# A nanobody against a bacterial DUF3768 protein

A phenylalanine projects from a helix of this bacterial DUF3768 domain-containing protein, with isoleucine, leucine and methionine nearby and a strand alongside. This was the site occupied by the starting nanobody (VHH). All structures and binding effects described here were computed, and none was measured.

Target sequence: MTKRNTKLIAQQNDLFRQNYGDTNAQKETGIQGQYCITPGISEMPILEQFKITMAVRNFNNFNKDNDPYGEHDMGSFKHNAESIFWKIDCYDLNYEYGSEDPSDLSKTRRVLTVMCAHEY

Starting nanobody: QVQLQESGGGLVQAGGSLRLSCAASGRGVHFRNVAWFRQTPGKEREFVAAINELRGTRLYADSVKGRLTISRGNAKNTVSLQMNVLKPDDTAVYYCAALILHGKVPQLYWGQGTQVTVSS

Predicted complex (target, then binder):
Amino acid sequence: MTKRNTKLIAQQNDLFRQNYGDTNAQKETGIQGQYCITPGISEMPILEQFKITMAVRNFNNFNKDNDPYGEHDMGSFKHNAESIFWKIDCYDLNYEYGSEDPSDLSKTRRVLTVMCAHEY
Amino acid sequence: QVQLQESGGGLVQAGGSLRLSCAASGRGVHFRNVAWFRQTPGKEREFVAAINELRGTRLYADSVKGRLTISRGNAKNTVSLQMNVLKPDDTAVYYCAALILHGKVPQLYWGQGTQVTVSS
Repeated sequence: MTKRNTKLIAQQNDLFRQNYGDTNAQKETGIQGQYCITPGISEMPILEQFKITMAVRNFNNFNKDNDPYGEHDMGSFKHNAESIFWKIDCYDLNYEYGSEDPSDLSKTRRVLTVMCAHEY
Repeated sequence: QVQLQESGGGLVQAGGSLRLSCAASGRGVHFRNVAWFRQTPGKEREFVAAINELRGTRLYADSVKGRLTISRGNAKNTVSLQMNVLKPDDTAVYYCAALILHGKVPQLYWGQGTQVTVSS
């Protein structure tokens, strides 16, 4: 029986987010997945989209209100006048069901989604 | 699954030229927008140039206007950055960043970078 390892999950989520969009980092760390954006983000001017990804990479404002379980799997920030939300979901290898154990990289694929807060 | 790879960097004398290439691989991937950024040690990545693949619209940073040209590459899912009249100040790691459609899902990816060094 494998207990949920919250500290390891948070470390893996941090690495996945801090390496946003970097497929070589996925190979090096073994933390694999996809980096998706919603229509609200993708319809912005392209420079704003890339600035938002850099802000997601640099996010470090976790606290008990926004991260009550300590897994570093969601956050929000302001970009210009827009509230931006990001989240990481952990799936099985086929992206069909939730991962049995997010910290087990052999069974887990991550999806980080960036969206406008109103799309949440 | 999706991979972005830059190529074409190297050492060149001031006044010289280089042609950088960015290629996406992976099944069902298509560029929608591609941008080049560059980074010197200790500084944040700065915008260089971008192209919208659908409209062909191009955007350049003021510091490179008239010297750099971003265009579609010769191969499928390839974008080029022609760099002319290079200056020592152009020395940096150049990163490709792309909005890619993977199927119908927009995703943002960054390449690993290619070094450009301009000697005086």

Numbering runs sequentially along each chain, not by an antibody scheme. Edits always refer to the nanobody. Each candidate was made from, and compared with, the best design so far, called the template.

## 1. L99I+L108W+Y109S

In CDR3, L99 lay against target I37 and I46, L108 against target I37, Q49, F50 and T53, and Y109 against target G21 and T23. Predicted affinity fell, and the template stayed. No reliable pose emerged, so the loss could not be traced to any one edit.

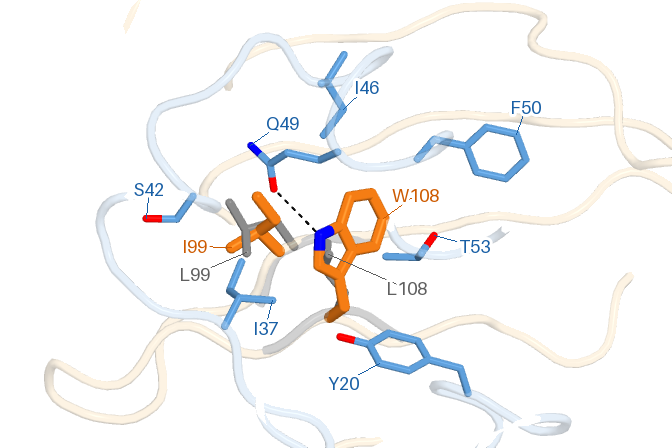
L108W and L99I near target I37, I46, Q49 and F50, with old side chains gray, new ones orange and target residues blue. The close-ups each come from a single predicted structure, whose polar contacts are dashed; the text follows the consensus of the predictions, so the two can differ.

## 2. N33D+L59E+L108W

Nanobody N33 in CDR1 touched target I46, L59 in CDR2 touched target L47, and L108 sat beside target F50. Predicted affinity held level, leaving the template in place. W108 reached target Y20 and I46 and hydrogen-bonded to Q49. D33 kept its contact, while E59 only grazed the helix. Gains and losses may have cancelled.

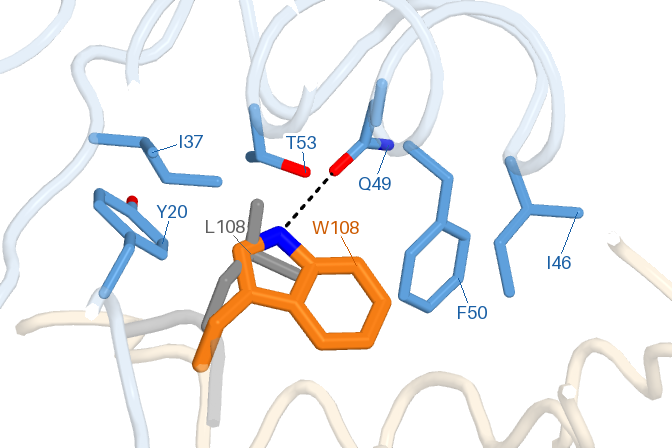
L108W among target Y20, I37, I46, Q49 and F50.

## 3. L99T

This edit put a smaller, polar side chain where leucine had met target I37 and I46. Predicted affinity rose sharply, and the candidate became the template. T99 rested on target F50, while nanobody F37 gained target L47 and Y109 gained target Y35. The shorter side chain probably let neighbouring residues settle more comfortably against the target.

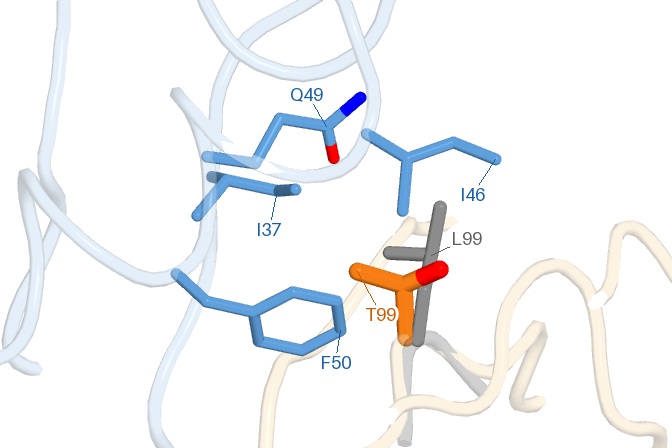
L99T beside target I37, I46, Q49 and F50.

## 4. L108F

In the new template, L108 touched target Y20, Q49, F50 and T53, and its backbone bonded to that of target Y35. With phenylalanine, predicted affinity fell, and the edit was set aside. F108 lost target Q49, which hydrogen-bonded to T99 instead. Nanobody F37, T99 and W110 lost contacts with target M54, F50 and T53, respectively. In this setting, the ring seemed to displace its neighbours.

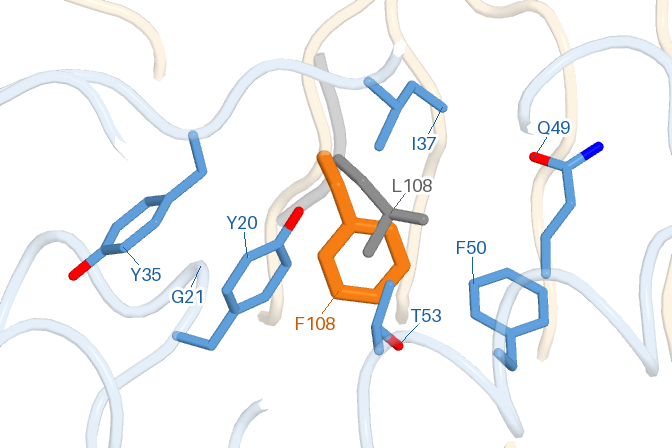
L108F near target Y20, Y35, Q49, F50 and T53.

## 5. N33Q

The amide that touched target I46 was lengthened by one carbon. Predicted affinity dropped, so the template was kept. Q33 added a hydrogen bond to target Q49, but nanobody F37 lost target L47 and M54, and T99 lost target F50. The new bond apparently did not repay the lost hydrophobic packing.

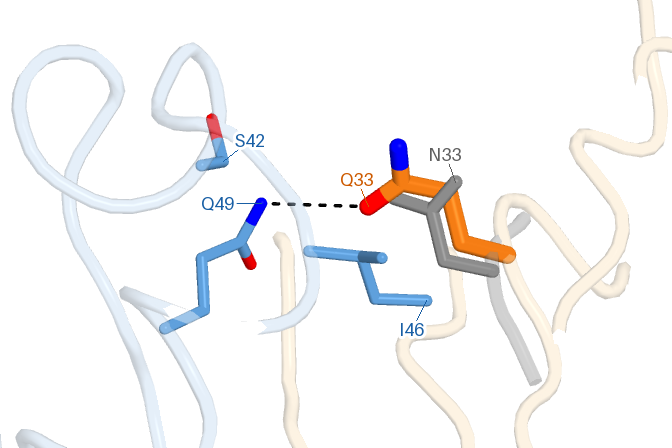
N33Q near target S42, I46 and Q49.

## 6. N52R+K104G+L108F

Nanobody N52 in CDR2 grazed target I46, K104 had no stable partner, and L108 lay against the helix and target Y20. A steep fall in predicted affinity left the template unchanged. Neither R52 nor G104 engaged the target, and F108, A35 and A97 of the nanobody all lost target F50. Poorer coverage of that ring may have contributed.

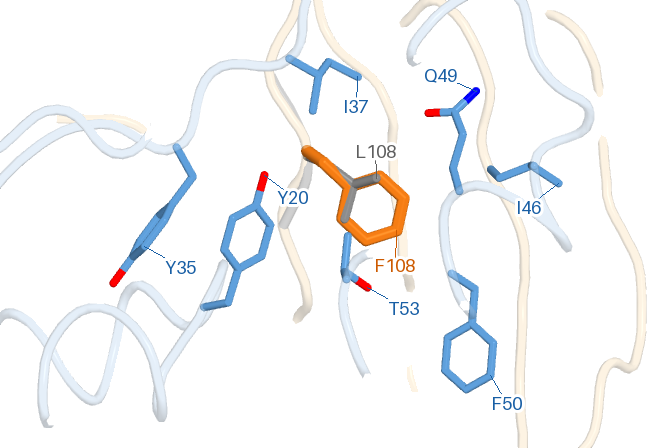
L108F with target Y20, Y35, I37, Q49, F50 and T53.

## 7. N52R

Here arginine alone replaced the asparagine that skimmed target I46. Predicted affinity fell heavily, and the edit was dropped. No dependable pose was found, but this edit was enough by itself to cause a large loss. A long, charged side chain may fit poorly beside this hydrophobic part of the helix.

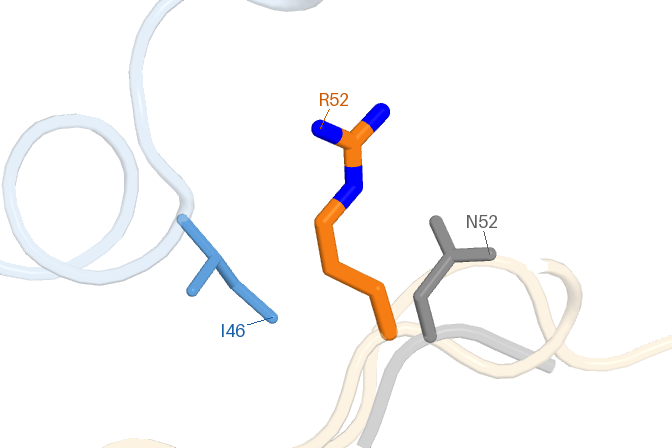
N52R near target I46.

## 8. L108E

Glutamate replaced the leucine lying among target Y20, Q49, F50 and T53. The template stayed, as predicted affinity fell sharply. The complex could not be modelled with confidence. Burying a carboxylate without a positive partner is costly, which is a plausible explanation.

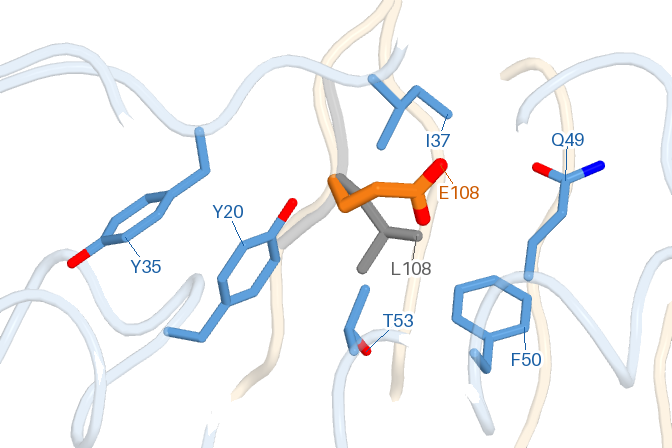
L108E laid onto the template's pose, among target Y20, I37, Q49, F50 and T53.

## 9. V29I+N33Q+N52R

Nanobody V29 made no lasting contact, N33 touched target I46, and N52 brushed it. Predicted affinity fell a long way, and nothing was carried forward. Q33 again bonded to target Q49 while T99 lost target F50; I29 and R52 found no partner. Both N33Q and N52R had already been unfavourable alone.

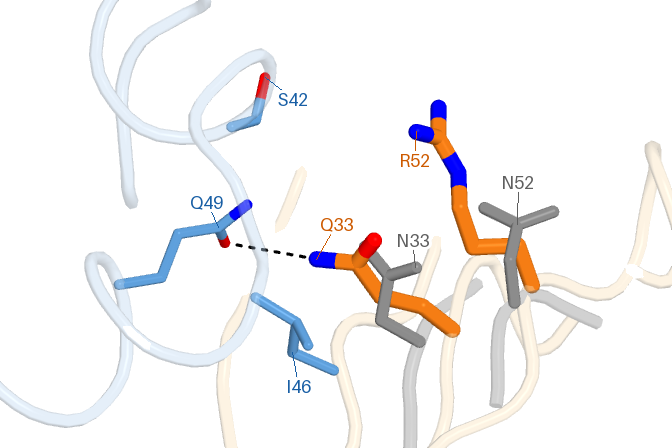
N33Q and N52R with target S42, I46 and Q49.

## 10. N33Q+P106Y+L108F

Nanobody N33 touched target I46, P106 lay on target I37 with a backbone hydrogen bond to it, and L108 adjoined target F50. Predicted affinity rose, and all three edits entered the template. Y106 kept the backbone bond and extended to target P39 and S42. Q33 now bonded to the backbone of target S42, M44 and I46, while F108 lay on target Y20 and T53.

Since N33Q and L108F had each lowered predicted affinity alone, the tyrosine's wider reach is an appealing explanation. P106Y was never tested alone, however, and the edits may have depended on one another.

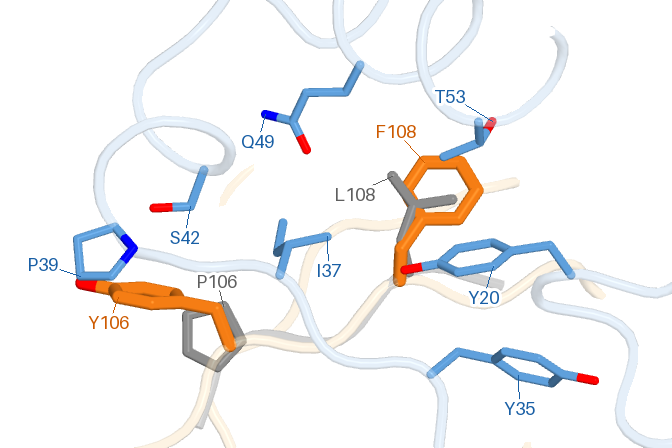
L108F and P106Y near target Y20, I37, P39, S42 and T53.

## 11. V105W

Nanobody V105 touched C36 on the target strand. Tryptophan left predicted affinity essentially unchanged and was not adopted. W105 made no persistent contact, while framework Q112 gained a hydrogen bond to target N24. The valine's contact probably contributed little.

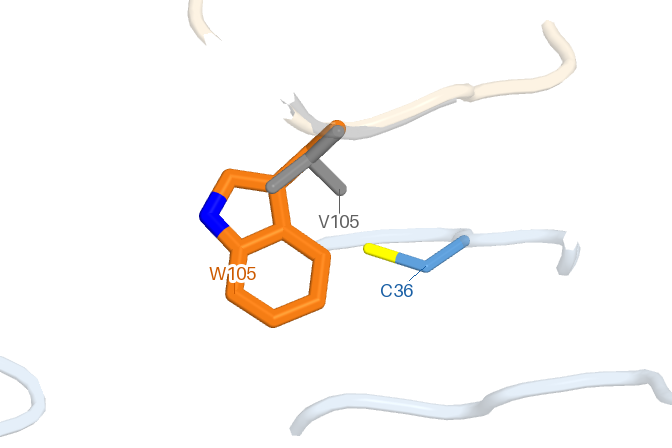
V105W beside target C36.

## 12. Q33S+V34A+F108Y

Nanobody Q33 bonded to the target backbone, V34 grazed target I46, and F108 touched target Y20 and T53. Predicted affinity fell steeply, and the template stood. S33 lost the glutamine's bonds and scarcely reached target I46. Y108 kept the phenylalanine's contacts, but Q107 lost target Y35 and C36, and Y109 lost target G21. Loosening in both loops may have been responsible.

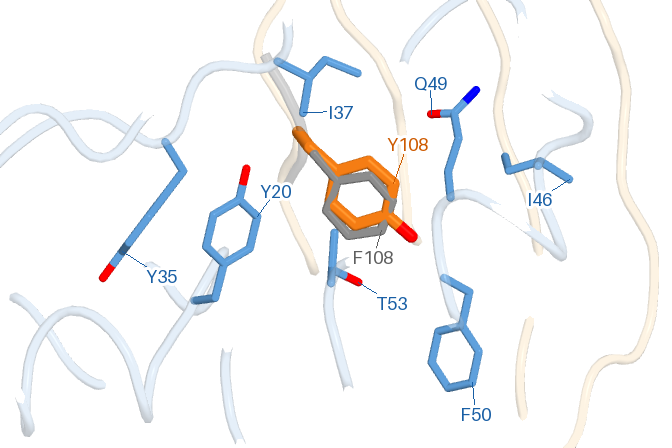
F108Y near target Y20, Y35, F50 and T53.

## 13. Q33L+Q107S+Y109L

Besides its backbone bonds, Q33 touched target P45 and I46. Q107 lay on target Y35 and C36, and Y109 on target G21, T23 and Y35. Predicted affinity rose, making this candidate the template.

L33 lay on target I46, so the glutamine's bonds were dispensable in this combination. S107 hydrogen-bonded to the backbone of target Y35, and L109 retained target G21. The nanobody's Q1 moved in to touch target T23 and Q34 and also bonded to the Y35 backbone, whereas F108 lost that backbone bond and target Y20. Smaller side chains at 107 and 109 may have made room for the N-terminus.

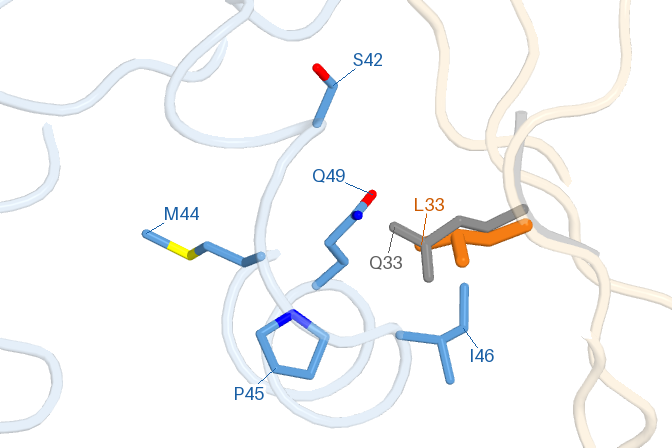
Q33L near target S42, M44, P45 and I46.

## 14. V105W+S107V+L109E

Nanobody V105 touched target C36, S107 bonded to the backbone of target Y35, and L109 lay on target G21. The result was a large fall in predicted affinity, and no edit was kept. W105 still touched target C36, but V107 and E109 made only glancing contacts, and Q1 lost target Q34 and Y35. Valine lacks serine's hydroxyl, and weaker bonding to the strand was a likely cause.

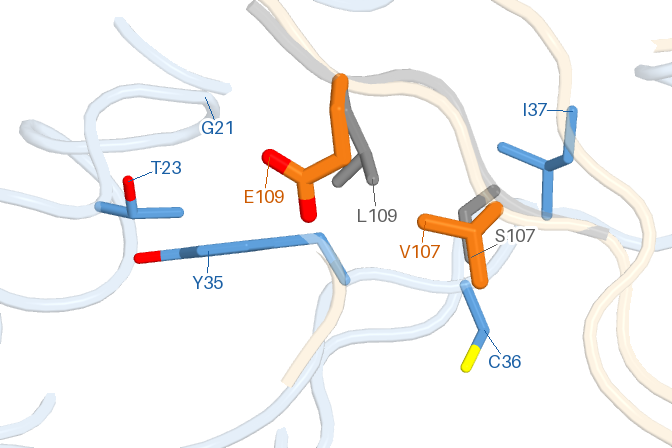
S107V and L109E near target G21, T23, Y35 and I37.

## 15. Y106H

Nanobody Y106 covered target I37, P39 and S42, with a backbone bond to I37. Predicted affinity was about the same with histidine, so tyrosine stayed. H106 preserved these contacts and added a hydrogen bond to target S42. Either flat ring appeared to suit this surface.

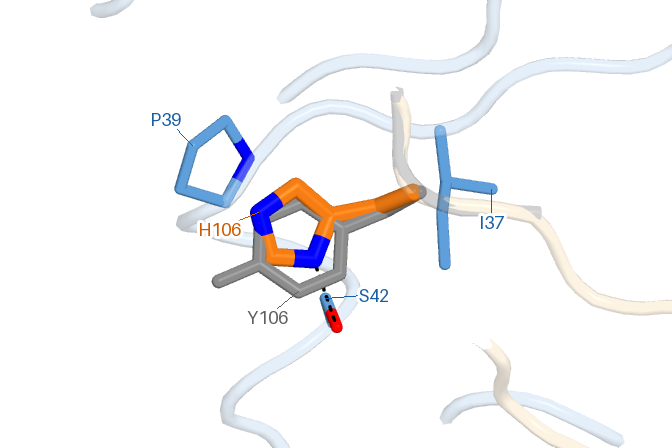
Y106H against target I37, P39 and S42.

## 16. L59F+Y106I+S107R

Nanobody L59 brushed target L47, Y106 spanned target I37, P39 and S42, and S107 bonded to the strand. Predicted affinity dropped sharply, and the template was retained. F59 had no stable contact, I106 lost target P39, and R107 lay on target Q34 without the serine's bond. Q1 lost its hold, perhaps crowded out by the arginine. F108 regained target Y20 and its backbone bond to Y35, evidently without compensating.

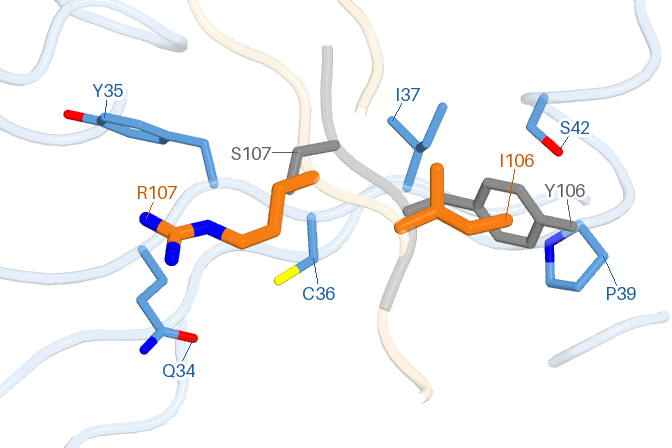
Y106I and S107R along target Q34, Y35, I37, P39 and S42.

## 17. A35F+A50F+F108Y

Nanobody A35 and A50 both skimmed target I46, while F108 now sat among target I37, I46, Q49, F50 and T53. Predicted affinity fell greatly, and the template remained. No trustworthy pose was obtained. Two rings in place of alanines may have overfilled the space facing the helix, though the added hydroxyl at 108 could also have mattered.

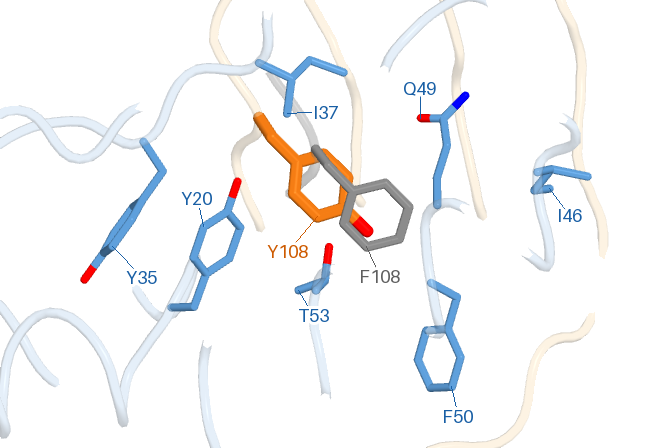
F108Y among target I37, I46, Q49, F50 and T53.

## What the target wants from a binder

The best design was candidate 13, carrying N33L+L99T+P106Y+Q107S+L108F+Y109L. Its modelled interface was confident, and its predicted affinity was far above that of the start.

Final nanobody: QVQLQESGGGLVQAGGSLRLSCAASGRGVHFRLVAWFRQTPGKEREFVAAINELRGTRLYADSVKGRLTISRGNAKNTVSLQMNVLKPDDTAVYYCAATILHGKVYSFLWGQGTQVTVSS

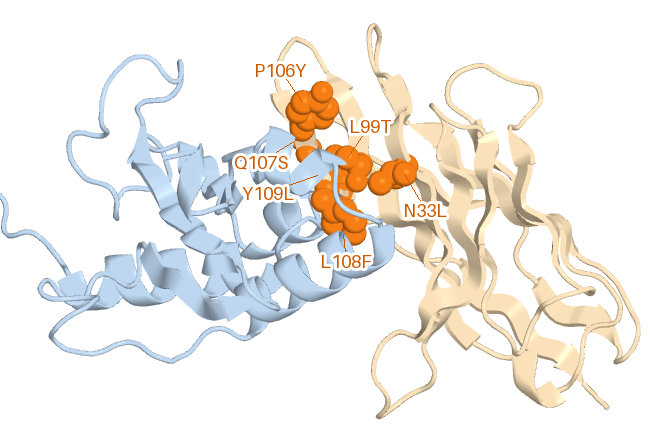
The final complex, with the target pale blue, the nanobody pale orange and side chains that differ from the start as orange spheres.

The predictions favoured hydrophobic cover for the target helix. Nanobody F37, F108 and W110 surrounded target F50, L33 met target I46, and nanobody F37 and F47 met target L47. Position 108 suited leucine or, with accompanying edits, phenylalanine. At 99, small, polar threonine gave the only gain traceable to a single edit, and it finally hydrogen-bonded to target Q49.

Along the target strand and its neighbouring loop, the predictions favoured hydrogen bonds to the backbone: nanobody Y106 to target I37, S107 and Q1 to target Y35, and W110 to target G21. Tyrosine or histidine served at 106, and the serine at 107 and leucine at 109 succeeded as part of a set.

The predictions argued most directly against arginine at nanobody position 52 and glutamate at 108. Combined edits also cast doubt on large rings at 35 and 50, valine or arginine at 107, glutamate at 109 and tyrosine at 108. An added hydrogen bond did not raise predicted affinity by itself when the surrounding packing was lost.